Side-chain substitutions in a nanobody against a VapC family toxin

The target was a bacterial VapC family toxin from a type II toxin-antitoxin system.

Target sequence: MRLLFDTHLLLWFTAGDARFTAQAREMLGDVRNEPLFSSISIWEIGIKQAAGRPDFRWDAKEVETTLRRAGWGELPFNALHAQHAAALPLYHRDPFDRALIGQAISETVTLLTVDTTLTRYPGPILLVYP

Starting nanobody, numbered sequentially along the chain: QVQLQESGGGLVQAGGSLRLSCAASAAINDFTVLGWYRQAPGKERAAAAAAISADETYAADSVKGRFTISRDNAKNTVYLQMNSLKPEDTAVYYCAAVDLLRVKDKYWGQGTQVTVSS

Modelled complex:
Amino acid sequence: MRLLFDTHLLLWFTAGDARFTAQAREMLGDVRNEPLFSSISIWEIGIKQAAGRPDFRWDAKEVETTLRRAGWGELPFNALHAQHAAALPLYHRDPFDRALIGQAISETVTLLTVDTTLTRYPGPILLVYP
Amino acid sequence: QVQLQESGGGLVQAGGSLRLSCAASAAINDFTVLGWYRQAPGKERAAAAAAISADETYAADSVKGRFTISRDNAKNTVYLQMNSLKPEDTAVYYCAAVDLLRVKDKYWGQGTQVTVSS
């Protein structure tokens, strides 16, 4: 199964953070699964890094490099993904999360998230509870 | 490169129990996830259980309450305790491993046959 991990899960994985849940580790450790990161998540991280917030310690290039070295695949964002994202009901306003949902629907991949509000959307969304 | 070797398969009557072992050729660490998979005749391989750490385990719905996975890091060995066996549990059972720091490196054992007669 192809698994698209949301931005928080990517940050927690690369930092070795305990908030990368046991369910996320199980999904990542299933030999049948292929983990993916979105180019949208790299963009979101880059924006937050550029904002200069002192509590945001991630570097978008380092995150990408770590994920590739660990063998993760990239899911590039395209116009079809954008069209699906734009058509979503306005239950959730974060454009990055909407883009990830649009990708999951478009590519028929499962989006893994810790955010319960995303489960209101149609599509293959899996809540990975801490 | 990790080599996995399963043992403990055999013939058993329905309702019986078996314990499978999977020995790993290299140290199992906190970043290694081991799981048991099975392949019935004419079917694709399916998950039977997985272990994430010594204290955390998961089982497929079809085997919940009947199969228990455990892990002995000192012996580099993973166990699958199978209780209340049914004829539909008849399959070749495979041990498999993923290193979470190198998720493309996936390792399979050779398999052990489990046959459950009615």

All structures and binding effects described here came from computation rather than measurement.

The first variant, A54E/E56V/Y58F, altered the binder's CDR2. A54 had no lasting contact with the target, E56 grazed target A22, and Y58 rested against target E26. The prediction was that binding strengthened, and the variant became the parent sequence. E54 and V56 engaged no more than their predecessors, but F58 lay across target A22, Q23 and E26. A ring without its hydroxyl may have settled more fully on this helix, although removing an acid near target E26 could also have helped.

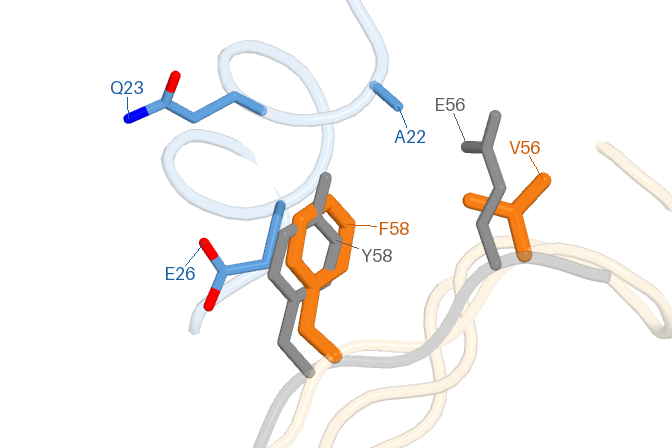
Y58F and E56V beside target A22, Q23 and E26, with old side chains gray, new ones orange and target residues blue. Here and below, any dashes link polar atoms that lie close in one sampled model; a bond that most other predictions lack is treated as absent in the text.

I52Q/F58D/V98L replaced I52, which lay against target R25 and E26, the new F58, and V98 of CDR3, which covered target G29 and V31. In the prediction this was a severe setback. No reliable binding mode emerged. Polar groups had displaced two hydrophobic contacts, with D58 probably facing the like charge of target E26, and the longer leucine may have been crowded.

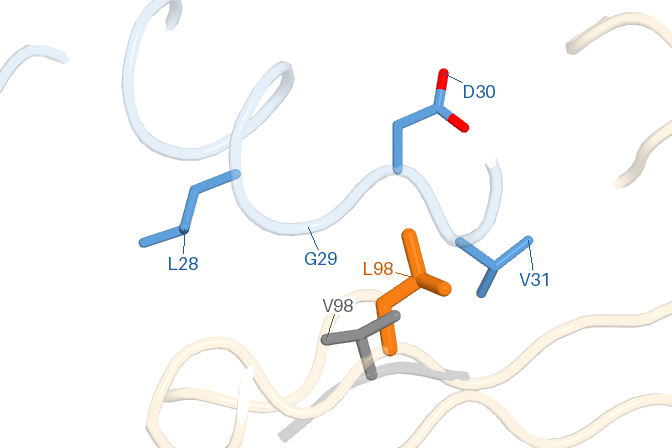
V98L overlaid on the parent's pose, near target L28, G29, D30 and V31.

In F58V/L100I/L101Y, F58 was changed along with L100, which touched target R25 and L28, and L101, which brushed target R69 and A70. The complex was expected to remain about as strong, and the parent was retained. V58 reached only target E26, I100 preserved the leucine's contacts, and Y101 met target F13. Backbone hydrogen bonds also appeared from binder R45 to target R32 and from binder I52 to target R25. These gains may have offset the loss of the ring at 58.

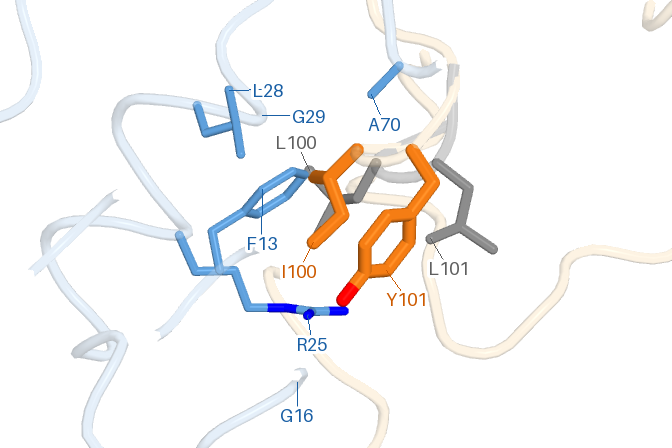
L100I and L101Y among target F13, R25, L28 and A70.

A96G/V98R/L101I changed A96 and V98, both in contact with target V31, and the peripheral L101. Predicted binding weakened sharply. The variant could not be placed with confidence. Glycine removed a methyl group from beside target V31 and arginine brought a long, charged chain to a nonpolar contact, either of which could have disrupted it.

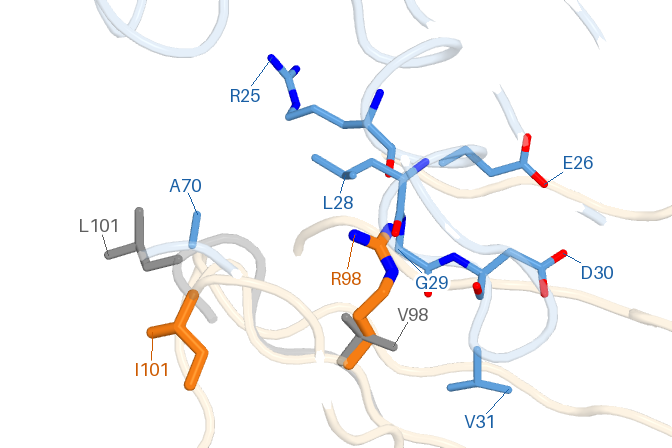
V98R and L101I superimposed on the parent complex, near target L28, G29, V31 and A70.

F58S/V98L/V103Y altered F58, V98 and CDR3 residue V103, which nestled against target L28, P35 and G71 and formed a backbone-to-backbone hydrogen bond with target A70. The model rated it a major step back. Its position on the target was unresolved. A tyrosine may have been too large for the valine's niche, while serine offered the target helix little surface.

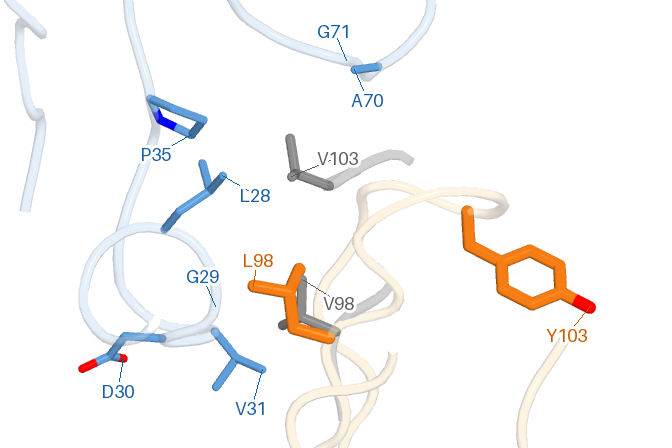
V103Y and V98L set on the parent's pose, with target L28, V31, P35, A70 and G71.

F58M/V98N/R102K exchanged the ring on the target helix, the valine over target G29 and V31, and an arginine that only skimmed target A70. A much weaker complex was expected. No dependable pose was found. Since lysine kept the charge at a marginal position, suspicion fell on the other two substitutions, particularly the polar asparagine at a hydrophobic contact.

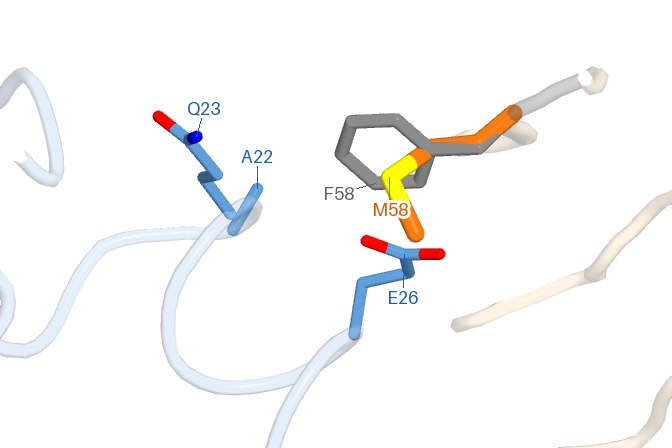
F58M overlaid on the parent complex beside target A22, Q23 and E26.

V33M/F58M/K104T changed V33 of CDR1, which sat on target G29, together with F58 and K104, which leaned on target G71. The prediction was for far poorer binding. The docking was again uncertain. Glycine lets a partner approach the backbone closely, so methionine at 33 may have lacked room, though the other substitutions could equally have been responsible.

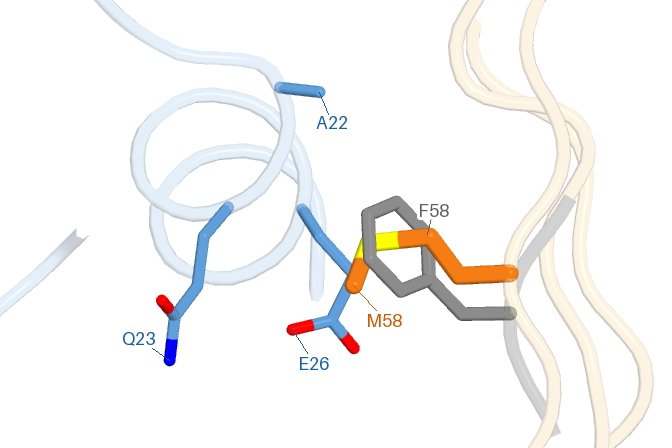
F58M with target A22, Q23 and E26.

V33A/I52V/A97H shortened V33, over target G29, and I52, on target R25 and E26, and replaced A97, which hardly reached target V31. The computed effect was roughly neutral, so the parent stayed. A33 and V52 kept their predecessors' contacts, and V52 added a backbone hydrogen bond to target R25. H97 made no stable contact, and binder L100 lost touch with target R25. Smaller aliphatic groups were apparently tolerated at 33 and 52.

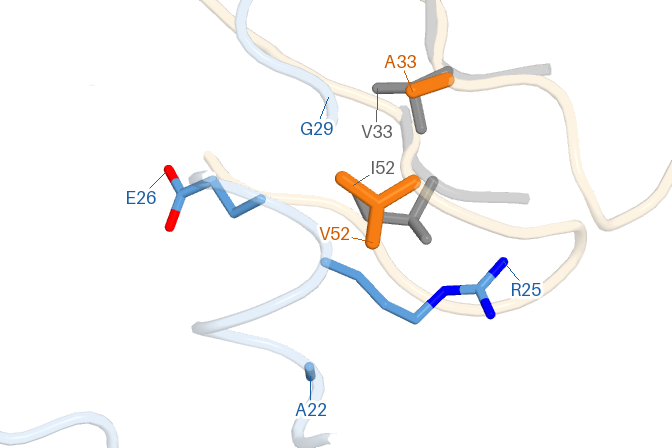
I52V and V33A against target A22, R25, E26 and G29.

I52V/V98Y/L101F repeated the trimming of I52 and put rings in place of V98, on target G29 and V31, and L101, near target A70. It was expected to weaken the complex greatly. No convincing arrangement resulted. Because V52 and an aromatic residue at 101 had each appeared in a neutral variant, the bulky Y98 was the likeliest cause.

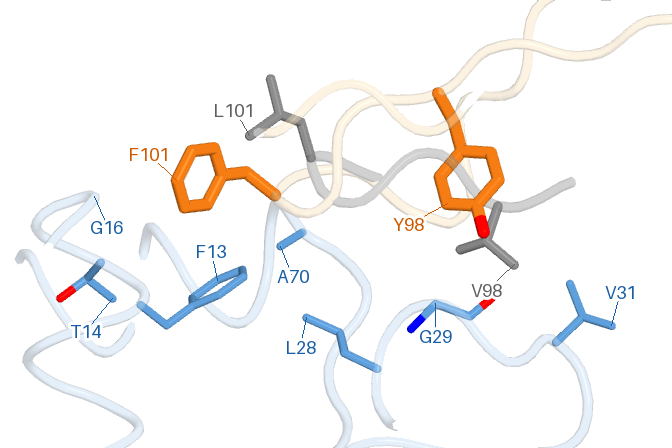
L101F and V98Y near target F13, L28, G29, V31 and A70.

F58Y/V98N/L101V restored the original tyrosine against the target helix and changed V98 and the lightly engaged L101. Modelled binding fell steeply. The nanobody had no well-defined placement. Y58 had supported a pose in the starting design, which pointed again to position 98. Asparagine is close to valine in size, so polarity or shape seemed to matter there as well as bulk.

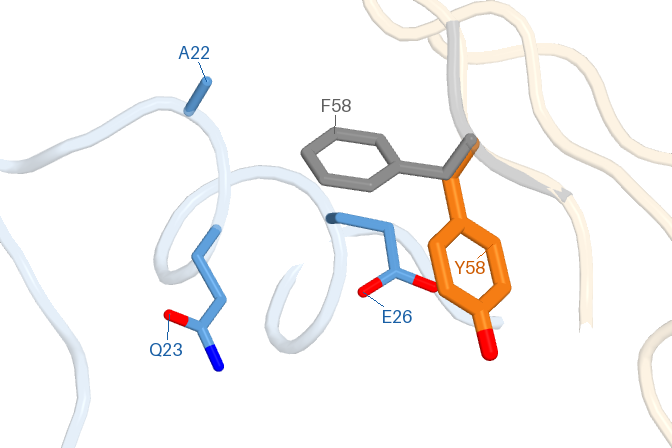
F58Y laid on the parent's pose, with target A22, Q23 and E26.

I52L/F58I/R102T altered both CDR2 residues resting on target E26, and R102 at the edge of target A70. By prediction it was a substantial setback. A pose survived, in which L52 touched target A22 and E26 and made a backbone hydrogen bond to target R25, I58 reached only target E26, and T102 remained marginal. Position 58 had lost the same contacts in the neutral F58V variant, so the contacts did not readily explain so large a decline.

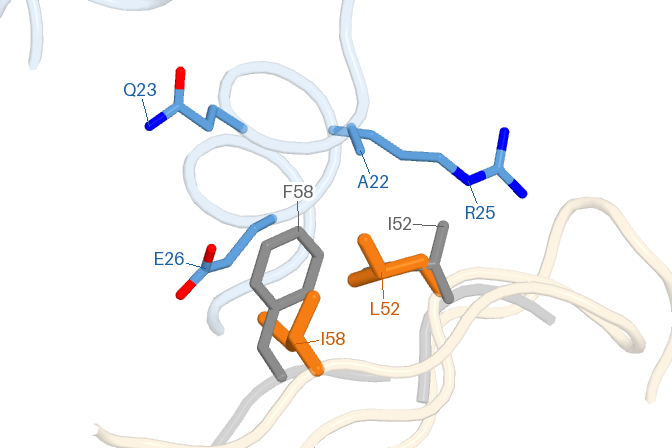
I52L and F58I beside target A22, Q23, R25 and E26.

V103F/K104S/K106N changed V103 in its niche, K104 on target G71, and K106, which lay against target V31 and hydrogen-bonded to the backbone of target V31 and N33. The complex was expected to be far weaker. No trustworthy pose remained. Asparagine was probably too short to reach the lysine's backbone partners, and phenylalanine may have overfilled the space by target L28 and P35.

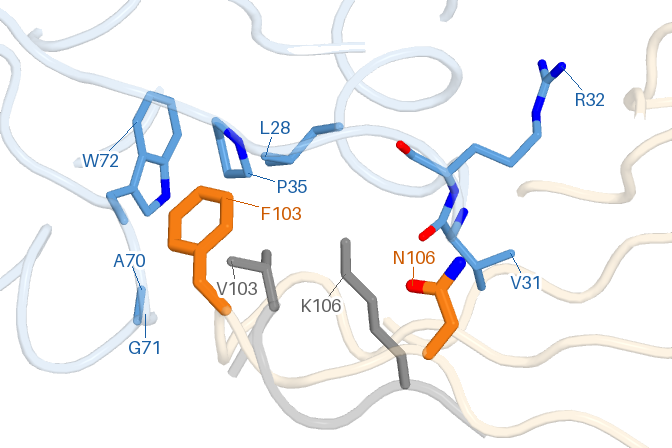
V103F and K106N superimposed on the parent's pose, near target L28, V31, P35 and G71.

L101I/R102W/K106W replaced two residues that skirted target A70 and the lysine bonded to the target backbone at V31 and N33. The prediction was a marked loss of binding. The orientation of the binder was undetermined. A rigid indole could hardly reproduce the hydrogen bonding of a flexible lysine, although the added bulk at 102 may also have interfered.

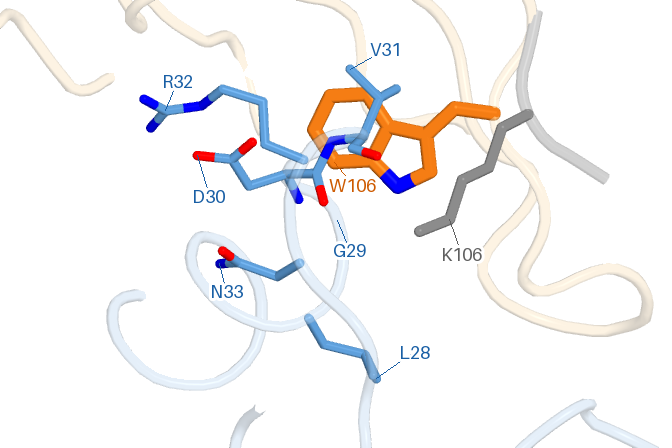
K106W overlaid on the parent complex, near target D30, V31, R32 and N33.

I52N/A96F/K104Y changed the binder's contacts with target R25 and E26, with target V31, and with target G71, respectively. It was computed to be a serious setback. No credible binding mode was obtained. Asparagine may have packed poorly on the carbon stems of the charged target residues, and a phenyl ring probably did not fit where a methyl group had met target V31.

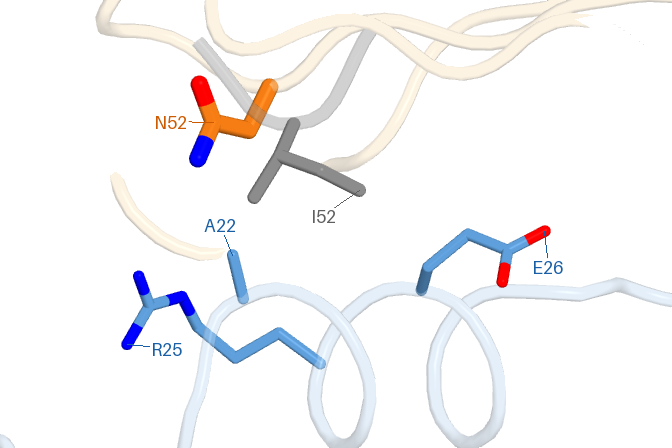
I52N placed on the parent's pose, with target A22, R25 and E26.

V33F/S53D/V56D altered V33 on target G29, S53, which had no persistent contact, and V56, which grazed target A22. The complex was expected to weaken considerably. Yet F33 spread over target E26, G29 and D30, both aspartates formed salt bridges with target R25, and D56 rested on target A22. Binder F58 meanwhile lost target A22 and Q23. Exposed salt bridges often barely repay the cost of shedding water, and the new ring may have shifted the fit.

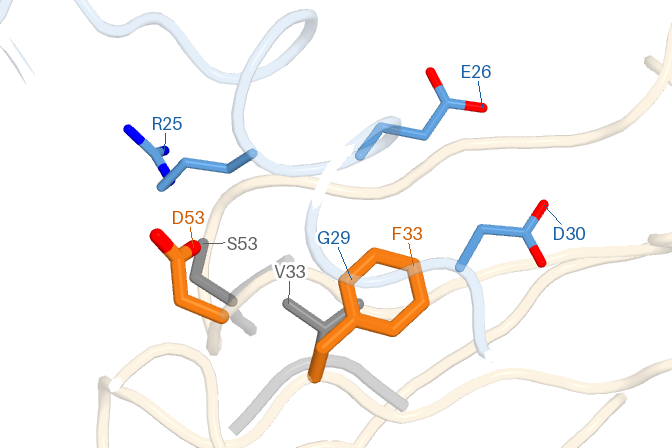
V33F and S53D with target R25, E26, G29 and D30.

V98E/R102I/V103T changed V98 over target G29 and V31, the marginal R102, and V103 by target L28 and P35. Predicted binding dropped heavily. The model found no firm placement. Glutamate put a charge on a nonpolar contact close to the acidic target D30, and threonine added a hydroxyl to a largely hydrophobic niche, both plausible penalties.

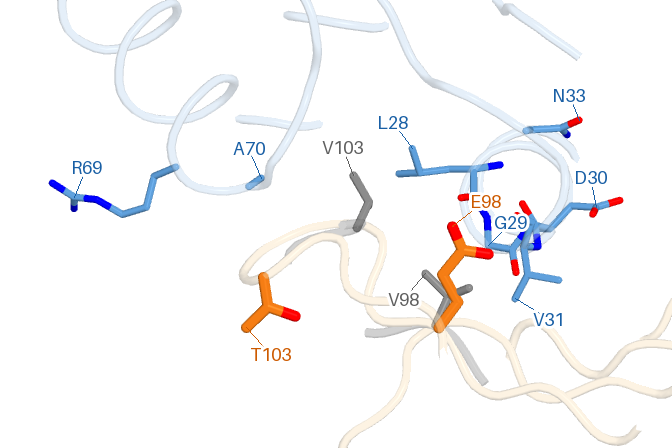
V103T and V98E laid on the parent's pose, near target L28, G29, D30, V31 and A70.

V33I/I52L/F58Y made conservative changes to the residues on target G29, on target R25 and E26, and on target A22, Q23 and E26. In the model it was a large step backward. No pose could be assigned with confidence. L52 and Y58 had each been compatible with a pose before, as had a larger residue at 33, so the cause was unclear. Several small shifts along one target helix may have added up.

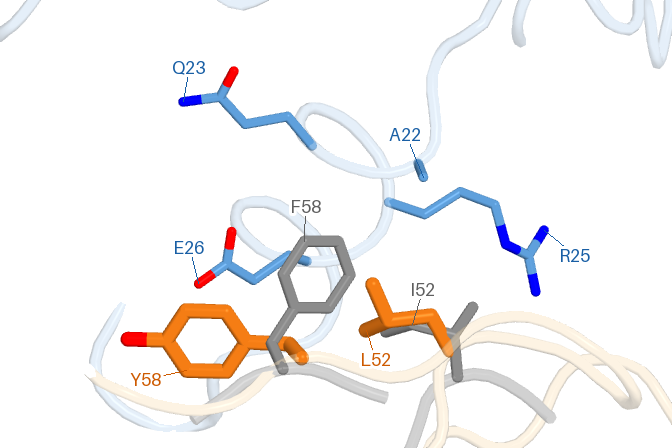
I52L and F58Y beside target A22, Q23, R25 and E26.

F31S/D99N/K104R changed F31 in CDR1 and D99 in CDR3, neither in steady contact with the target, and K104, which leaned on target G71. It was expected to strengthen the complex, and it became the parent sequence. S31 and N99 stayed clear of the target, while R104 kept the packing on target G71 and added a hydrogen bond to its backbone. Arginine's broad hydrogen-bonding group suits an exposed loop carbonyl and offered the simplest explanation, but indirect effects of the other two substitutions could not be excluded.

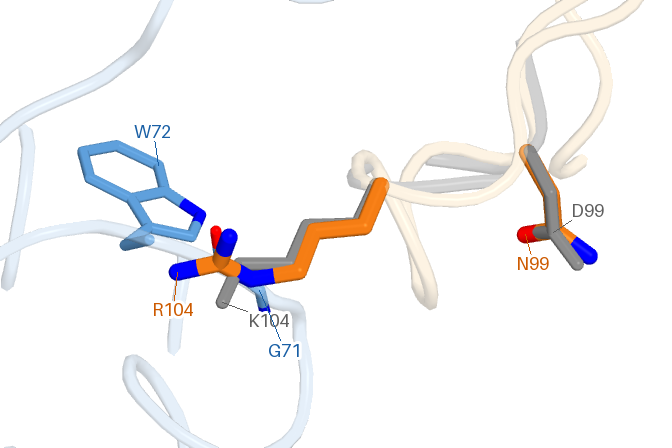
K104R and D99N with target G71 and W72.

This was the best design overall, carrying F31S/A54E/E56V/Y58F/D99N/K104R. It was predicted to bind far better than the starting nanobody, with moderate confidence in the modelled interface.

Final sequence: QVQLQESGGGLVQAGGSLRLSCAASAAINDSTVLGWYRQAPGKERAAAAAAISEDVTFAADSVKGRFTISRDNAKNTVYLQMNSLKPEDTAVYYCAAVNLLRVRDKYWGQGTQVTVSS

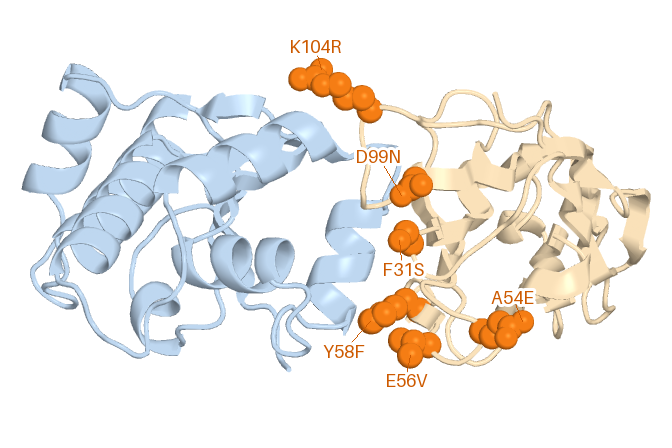
The final complex, with the target pale blue, the binder pale orange and the side chains that differ from the start as orange spheres.

The predictions favored a close, mostly nonpolar fit around target G29 and V31, supplied by binder V33, A96, V98 and framework W108. Every variant that replaced V98, whether with a larger, polar or charged residue, lost its pose. Framework Y37 and CDR3 K106 added hydrogen bonds to the target stretch from D30 to N33. Y37 and W108 were never varied, and neither replacement of K106 fared well.

On the target helix from A22 to L28, the predictions favored isoleucine or valine at binder position 52, phenylalanine at 58, and leucine or isoleucine at 100. Near target P35, A70 and G71, they favored a compact valine at 103 and an arginine at 104 that could reach the backbone. Binder position 101 accepted a ring in one neutral variant. Features to avoid were extra bulk at 33, 96, 98 and 103, polar groups at 52, 58, 98 and 103, and added salt bridges to target R25 at the expense of packing. Because substitutions always came in groups, each of these preferences remained an inference.